# Substitutions in an antibody Fv against ribosomal protein uS10

The target is small ribosomal subunit protein uS10 from Akkermansia muciniphila.

Target sequence: MQSPKIRIRLRAFDYRAIDRSSQEIVETAKRTGAKVHGPIPLPTRIEKFSVNRSVHVNKKSAEQFEIRTHKRLLDIVDPTARTIDELKKLNLPAGVDITIRI

Starting heavy and light chains, each numbered sequentially: VH: EVQLVESGGGLVQPGGSLRLSCAASGFTFSDYIMNWVRQAPGKGLEWVGEIESEDFGGTTHYAESVKGRFTISRDDSKNSLYLQMNSLKTEDTAVYYCAREDPESGSPPLKPLTIDPWGQGTTVTVSS VL: DIVMTQTPLSLSVTPGQPASISCKSSQSYDPFLRKLFFNWVLQKPGQSPQRLIYEASNRASGVPDRFSGSGSGTDFTLKISRVEAEDVGVYYCMQQLPSVTFGQGTKLEIK

Predicted complex (target, then binder):
Amino acid sequence: MQSPKIRIRLRAFDYRAIDRSSQEIVETAKRTGAKVHGPIPLPTRIEKFSVNRSVHVNKKSAEQFEIRTHKRLLDIVDPTARTIDELKKLNLPAGVDITIRI
Amino acid sequence: EVQLVESGGGLVQPGGSLRLSCAASGFTFSDYIMNWVRQAPGKGLEWVGEIESEDFGGTTHYAESVKGRFTISRDDSKNSLYLQMNSLKTEDTAVYYCAREDPESGSPPLKPLTIDPWGQGTTVTVSS
Amino acid sequence: DIVMTQTPLSLSVTPGQPASISCKSSQSYDPFLRKLFFNWVLQKPGQSPQRLIYEASNRASGVPDRFSGSGSGTDFTLKISRVEAEDVGVYYCMQQLPSVTFGQGTKLEIK
Repeated sequence: MQSPKIRIRLRAFDYRAIDRSSQEIVETAKRTGAKVHGPIPLPTRIEKFSVNRSVHVNKKSAEQFEIRTHKRLLDIVDPTARTIDELKKLNLPAGVDITIRI
Repeated sequence: EVQLVESGGGLVQPGGSLRLSCAASGFTFSDYIMNWVRQAPGKGLEWVGEIESEDFGGTTHYAESVKGRFTISRDDSKNSLYLQMNSLKTEDTAVYYCAREDPESGSPPLKPLTIDPWGQGTTVTVSS
Repeated sequence: DIVMTQTPLSLSVTPGQPASISCKSSQSYDPFLRKLFFNWVLQKPGQSPQRLIYEASNRASGVPDRFSGSGSGTDFTLKISRVEAEDVGVYYCMQQLPSVTFGQGTKLEIK
């Protein structure tokens, strides 16, 4: 087992950034001869909270906000050293968190 | 502050069962792979197994020494990790550590997950 | 199955002197991947283990620069340029590919 499967876990608040990063990873892996499974969209985490507006306490207005964390899963099968080198050189958007496991 | 607190250790006879718990706080538990690692008295560290977050598939993997006898589970709504130990043997006597996989240890953009931090441990003694 | 072999298993060092610990893996994965998932862990007396070195050569947060790691492939080395009393404990190499494997540990003591 010289080139094991690499599982790539992506998280971001910006769905456009995560999808762009996913696409760049897929294209890079394929260009270097690896096979790709995914990207698989996983359930979005939604965190909701309320913030009261200002000193005008007799106004109706708790504003509601939410933070969405988008998640994607990619498996790269049969990666090469070139695959990893090319992935480390990618210029990906800030705010996309990318972690890997075997 | 990240905290991992193990509980449920104790004395049990060979062939018995025991369930360990790990309470997590200070991080979004549901985003992380969790691990059990044990240390027999006077001996080195031995990995027991791992469980992926439910959001990323919830898959488990075990060391051969415990496969078929131990079951790792998690309840992300309770920020809790569990280890069900069945058919216990004297060689299972150890301190059992709960541990997280830390994404901040790697160099971007490709950050390998590695085990850190570790809890304080809970002691399991298997003796007749 | 991967076996991680540490040498020496015990080290007694005069304060201020260097120390070196080797870790050798029995099986070859892709050398690049092995380096990415290779770590050194320190367990001080009476404490839980803590990460010391990640990706073979990078110091974890708060680790003094007298610690350095090197290596690739099957052979990795941890060096302490000047041992201090606080460095006492058991050092483990650790690799996650795909199962987690620890070396036997190296006990460092002060003479």

All structures and effects on binding here are a model's predictions, presumably reasonable guesses but not measurements.

## Step 1: heavy Pro108Gly

If heavy Pro108Gly were built, would it beat the starting design at binding? Most likely, yes: it is predicted to improve, and becomes the running best.

Neither residue at this CDR-H3 position keeps a contact with the target. Nearby, heavy Pro103 now rests against target Thr99, and heavy Glu104 no longer sits close to the like-charged target Asp97. Glycine's flexibility may let the loop settle more comfortably.

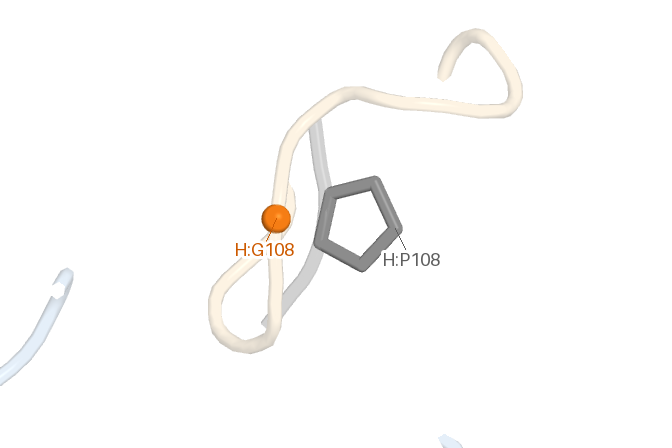
Heavy Pro108Gly, with no target residue near enough to draw; close-ups show old side chains in gray, new ones in orange and target residues in blue. In every panel, a dashed line is a polar contact in that particular model; a bond that most other predictions lack is treated as absent in the text.

## Step 2: light Asp30Pro

Does light Asp30Pro give the target a stronger partner than the running best? Yes, a stronger one is predicted, and the substitution carries forward.

In CDR-L1, aspartate grazes target Ala81, while proline brushes target Met1 and Pro4. The benefit may be indirect, since light Tyr29 now meets target Ile102 and heavy Leu110 meets target Ile84. Proline could be stiffening the loop in a shape that favors hydrophobic contact.

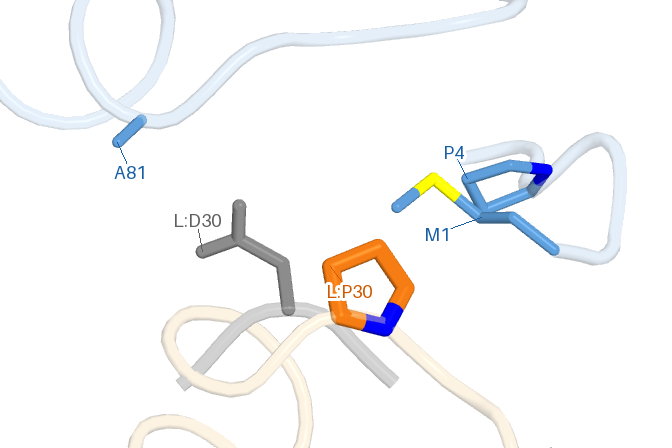
Light Asp30Pro with target Met1, Pro4 and Ala81.

## Step 3: heavy Glu52Val

If heavy Glu52Val were made, would binding suffer? Yes, predicted binding weakens, so glutamate stays.

This CDR-H2 glutamate forms a salt bridge with target Arg9, whereas uncharged valine only skims target Arg101. Heavy Asp55 takes over the bridge, but heavy Phe56 loses its hold on target Leu42 and Lys71. The glutamate seems both to pair with the arginine and to keep its own loop positioned.

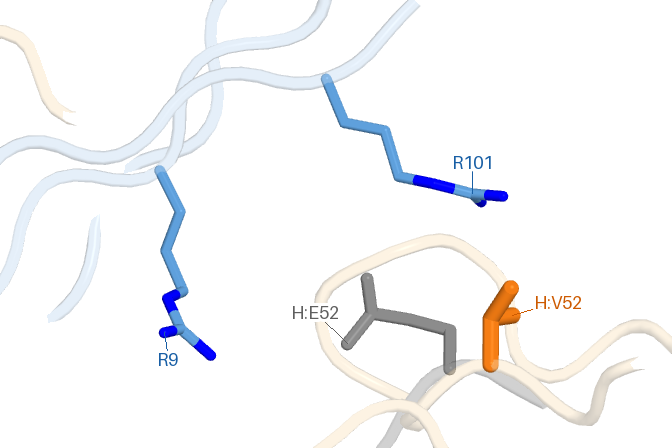
Heavy Glu52Val with target Arg9 and Arg101.

## Step 4: heavy Glu52Lys + heavy Leu113Asp

Would heavy Glu52Lys + heavy Leu113Asp beat the running best? Probably not; the pair is predicted to fall far short and is dropped.

In the running best, heavy Glu52 pairs with target Arg9. Heavy Leu113, in CDR-H3, lies against target Arg9, Thr99 and Arg101 and shares a backbone hydrogen bond with target Ile100. The variant cannot be placed reliably, so its contacts are unknown. Lysine might repel the arginines, and aspartate might be costly to bury, but the effects cannot be separated.

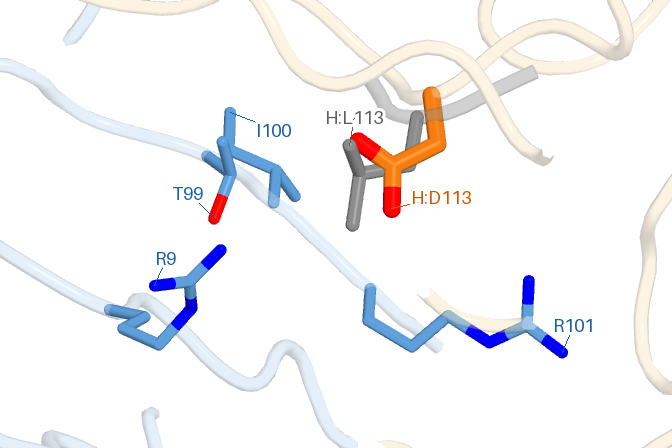
Heavy Leu113Asp with target Arg9, Thr99, Ile100 and Arg101.

## Step 5: heavy Pro112Val + light Pro98Glu

Does heavy Pro112Val + light Pro98Glu make a stronger partner? No, the model expects an equivalent one, and both prolines stay.

Valine preserves the CDR-H3 proline's nonpolar contact with target Ile100. In CDR-L3, glutamate gives up the proline's contact with target Ile102. Gains elsewhere, including a salt bridge from heavy Asp55 to target Arg45, may offset that loss.

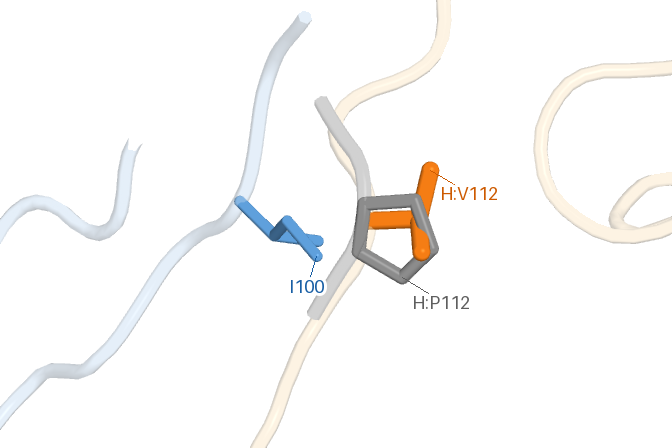
Heavy Pro112Val with target Ile100.

## Step 6: heavy Phe56Trp + heavy Glu101Val

Would binding suffer with heavy Phe56Trp + heavy Glu101Val? Yes, the predicted loss is large, and neither is kept.

The CDR-H2 phenylalanine touches target Arg9, Arg11, Leu42, Lys71 and Leu73. Tryptophan covers a similar patch, adding Leu10 but losing Arg11 and Leu73. In CDR-H3, valine erases the glutamate's salt bridge to target Arg101 and makes no lasting contact of its own. The missing charge pair is a plausible cause, though the bigger ring may contribute.

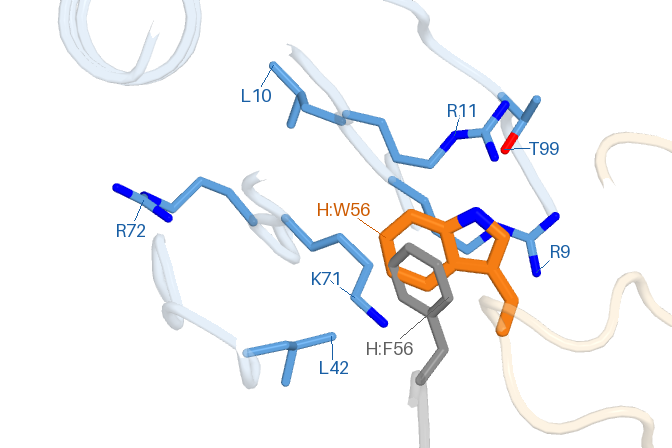
Heavy Phe56Trp with target residues including Arg9, Leu10, Arg11, Leu42 and Lys71.

## Step 7: heavy Leu113Trp

If heavy Leu113Trp were built, would it outdo the running best? Probably not; its modelled binding is weaker, so leucine remains.

Tryptophan still leans on target Arg101, but loses leucine's contacts with target Arg9 and Thr99 and the backbone hydrogen bond to target Ile100. The ring may be too bulky where CDR-H3 runs alongside this strand.

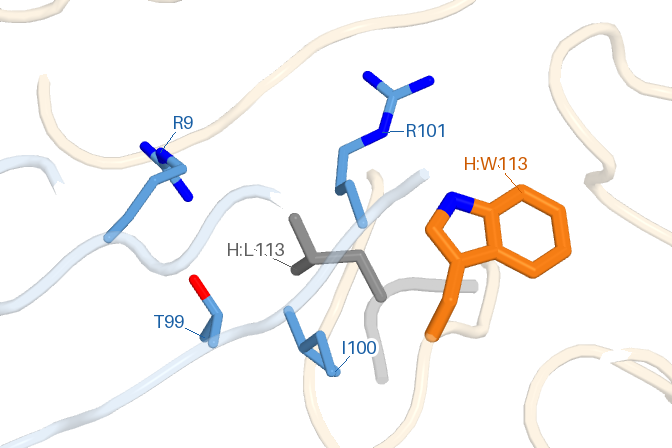
Heavy Leu113Trp with target Arg9, Thr99, Ile100 and Arg101.

## Step 8: heavy Pro109Glu + light Phe37Trp

Does the target get a stronger partner from heavy Pro109Glu + light Phe37Trp? No, a comparable one is predicted, and the running best stands.

The CDR-H3 proline rests on target Lys88, while glutamate only grazes target Leu90, Leu92 and Ile98, which offer its charge no partner. In CDR-L1, tryptophan covers target Ile100, Arg101 and Ile102 just as phenylalanine does, suggesting room for either ring.

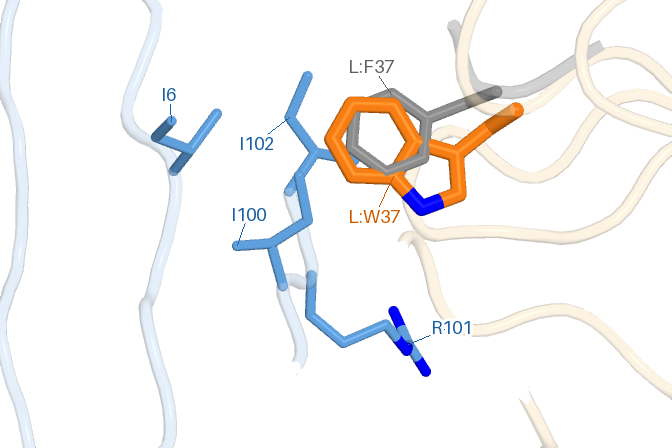
Light Phe37Trp with target Ile6, Ile100, Arg101 and Ile102.

## Step 9: light Leu33Met

Would light Leu33Met hurt binding? No, it is expected to hold steady, and leucine is retained.

Both side chains reach from CDR-L1 to target Pro4, Ile6 and Ile102. This nonpolar patch apparently accepts one greasy residue as readily as the other.

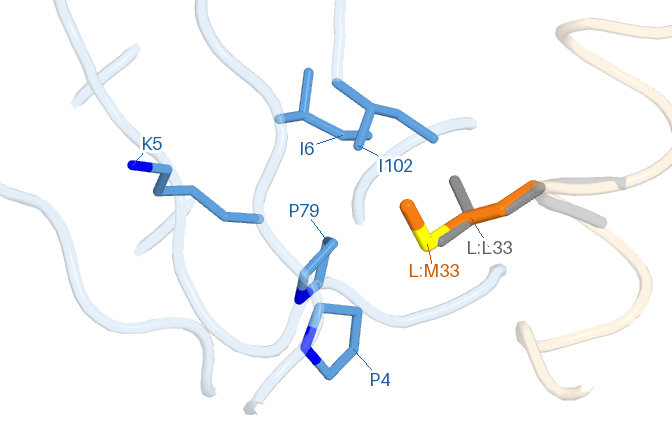
Light Leu33Met with target residues including Pro4, Ile6 and Ile102.

## Step 10: heavy Ser30Arg + heavy Glu104Thr

Would heavy Ser30Arg + heavy Glu104Thr beat the running best? Most likely, yes: predicted binding improves, and both carry forward.

The CDR-H1 serine hydrogen-bonds to target Arg45. Arginine lies against that residue despite their shared charge, and reaches target Glu47 for a salt bridge. Neither residue at heavy 104, in CDR-H3, holds a target contact. Meanwhile, heavy Asp55 gains bridges to target Arg11 and Arg45. The richer charge network may explain the gain, but neither substitution can be credited alone.

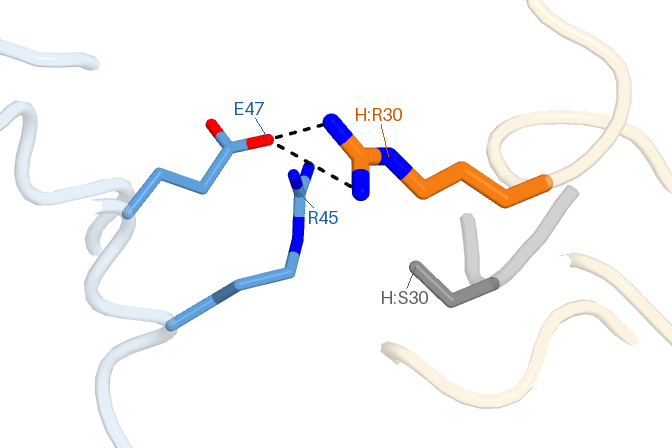
Heavy Ser30Arg with target Arg45 and Glu47.

## Step 11: heavy Arg30His

Does heavy Arg30His offer a stronger partner? No, the two are computed to be about equal, so arginine stays.

Histidine loses the bridge to target Glu47, but remains against target Arg45 and hydrogen-bonds to it. That bridge therefore seems dispensable, perhaps because a mostly neutral histidine also avoids the repulsion between arginines.

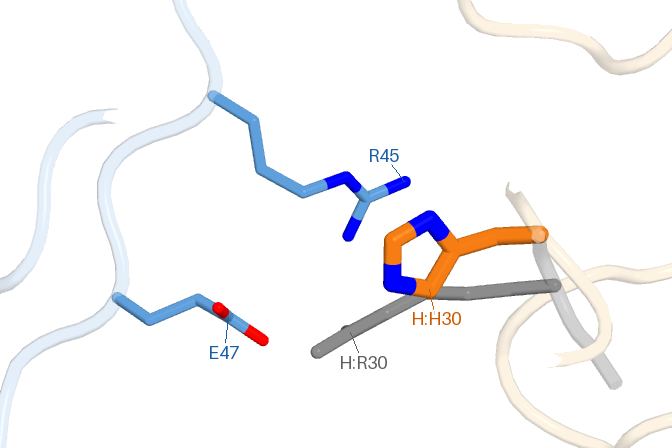
Heavy Arg30His with target Arg45 and Glu47.

## Step 12: heavy Leu113Thr

If heavy Leu113Thr were made, would binding suffer? No, it is predicted to stay about level, and leucine is kept.

Threonine retains the contact with target Thr99, but loses target Arg101 and the backbone hydrogen bond to target Ile100. Heavy Pro103 also regains target Thr99. Since tryptophan loses the same bond and fares worse, its bulk looks a likelier problem than the missing bond.

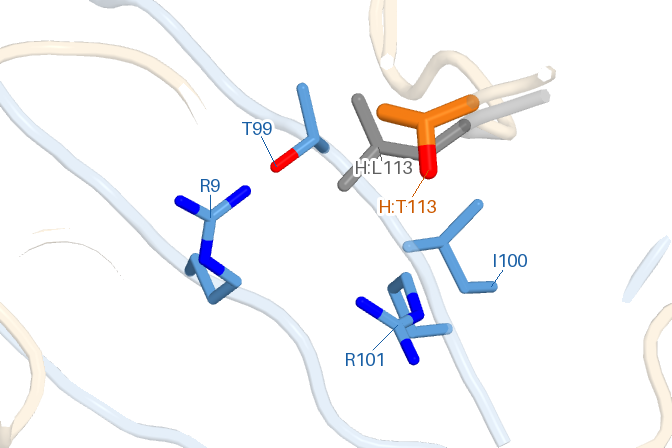
Heavy Leu113Thr with target Arg9, Thr99, Ile100 and Arg101.

## Step 13: heavy Ile33His + light Leu97Gly

Would heavy Ile33His + light Leu97Gly bind better than the running best? Probably not; it is predicted to be far weaker and is discarded.

The CDR-H1 isoleucine touches target Arg9 and Arg101, while histidine keeps only Arg101. Heavy Glu52 also switches its salt bridge from target Arg9 to Arg101. In CDR-L3, glycine removes the leucine side chain that sits against target Ile102, leaving only glancing contact. Either the disturbed arginine site or the lost hydrophobic cover could be responsible.

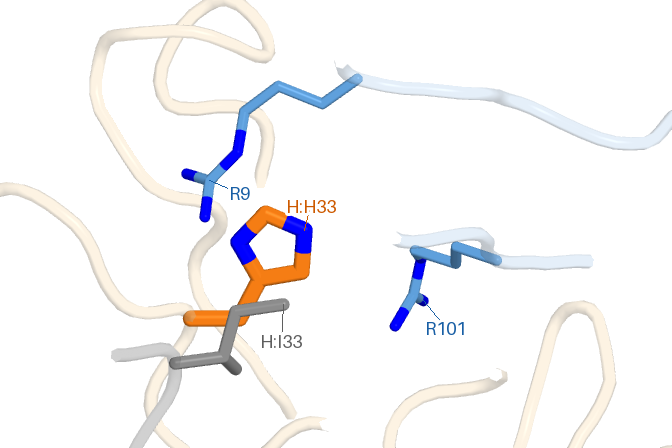
Heavy Ile33His with target Arg9 and Arg101.

## Step 14: light Leu33Tyr

Does light Leu33Tyr give the target a stronger partner? No, an equivalent one is predicted, so leucine stays.

In the running best, this leucine contacts only target Ile102. Tyrosine adds target Pro4, Ile6 and Pro79, plus a hydrogen bond to the Pro4 backbone. The contacts do not explain why these additions bring no gain.

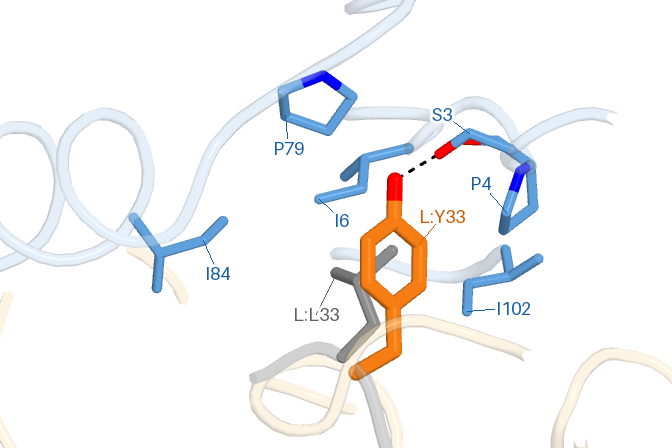
Light Leu33Tyr with target residues including Pro4, Ile6, Pro79 and Ile102.

## The overall best

The best design combines heavy Ser30Arg + heavy Glu104Thr + heavy Pro108Gly + light Asp30Pro. Its interface is confidently modelled, and it is predicted to bind far better than the start.

Final sequences: VH: EVQLVESGGGLVQPGGSLRLSCAASGFTFRDYIMNWVRQAPGKGLEWVGEIESEDFGGTTHYAESVKGRFTISRDDSKNSLYLQMNSLKTEDTAVYYCAREDPTSGSGPLKPLTIDPWGQGTTVTVSS VL: DIVMTQTPLSLSVTPGQPASISCKSSQSYPPFLRKLFFNWVLQKPGQSPQRLIYEASNRASGVPDRFSGSGSGTDFTLKISRVEAEDVGVYYCMQQLPSVTFGQGTKLEIK

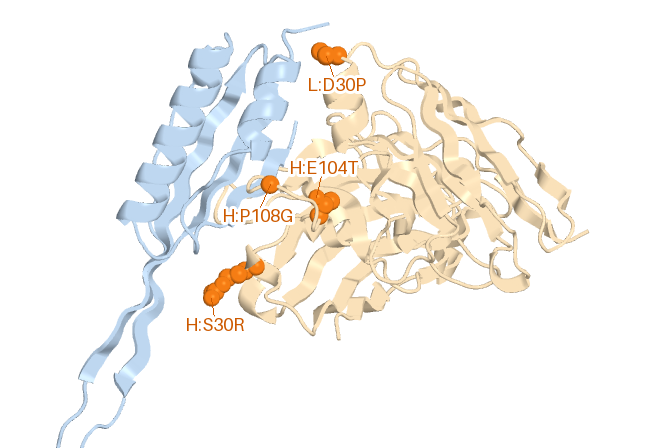
The final complex, with the target pale blue, the binder pale orange and side chains that differ from the start as orange spheres.

## What this target wants

The predictions favor acidic side chains facing the target's basic strands. Heavy Glu52 pairs with target Arg9, heavy Glu50 and Glu101 with target Arg101, and heavy Asp31 and Asp55 with target Arg11 and Arg45. Only heavy Glu52 is tested alone.

They also favor hydrophobic support. Heavy Ile33 and Phe56 lie against target Arg9, heavy Leu110 reaches target Ile8, Ile25 and Leu87, and light Phe37 and Leu97 cover target Ile102. Heavy Lys111 adds backbone pairing with target Ile98 and Ile100. Glycine at heavy 108 and proline at light 30 help with little direct contact, probably through loop shape.

The model accepts arginine or histidine at heavy 30, leucine or threonine at heavy 113, and leucine, methionine or tyrosine at light 33. It disfavors valine at heavy 52 and tryptophan at heavy 113. The largest predicted losses come from paired substitutions that remove an arginine's acidic partner or strip hydrophobic contacts, so those combinations are best avoided.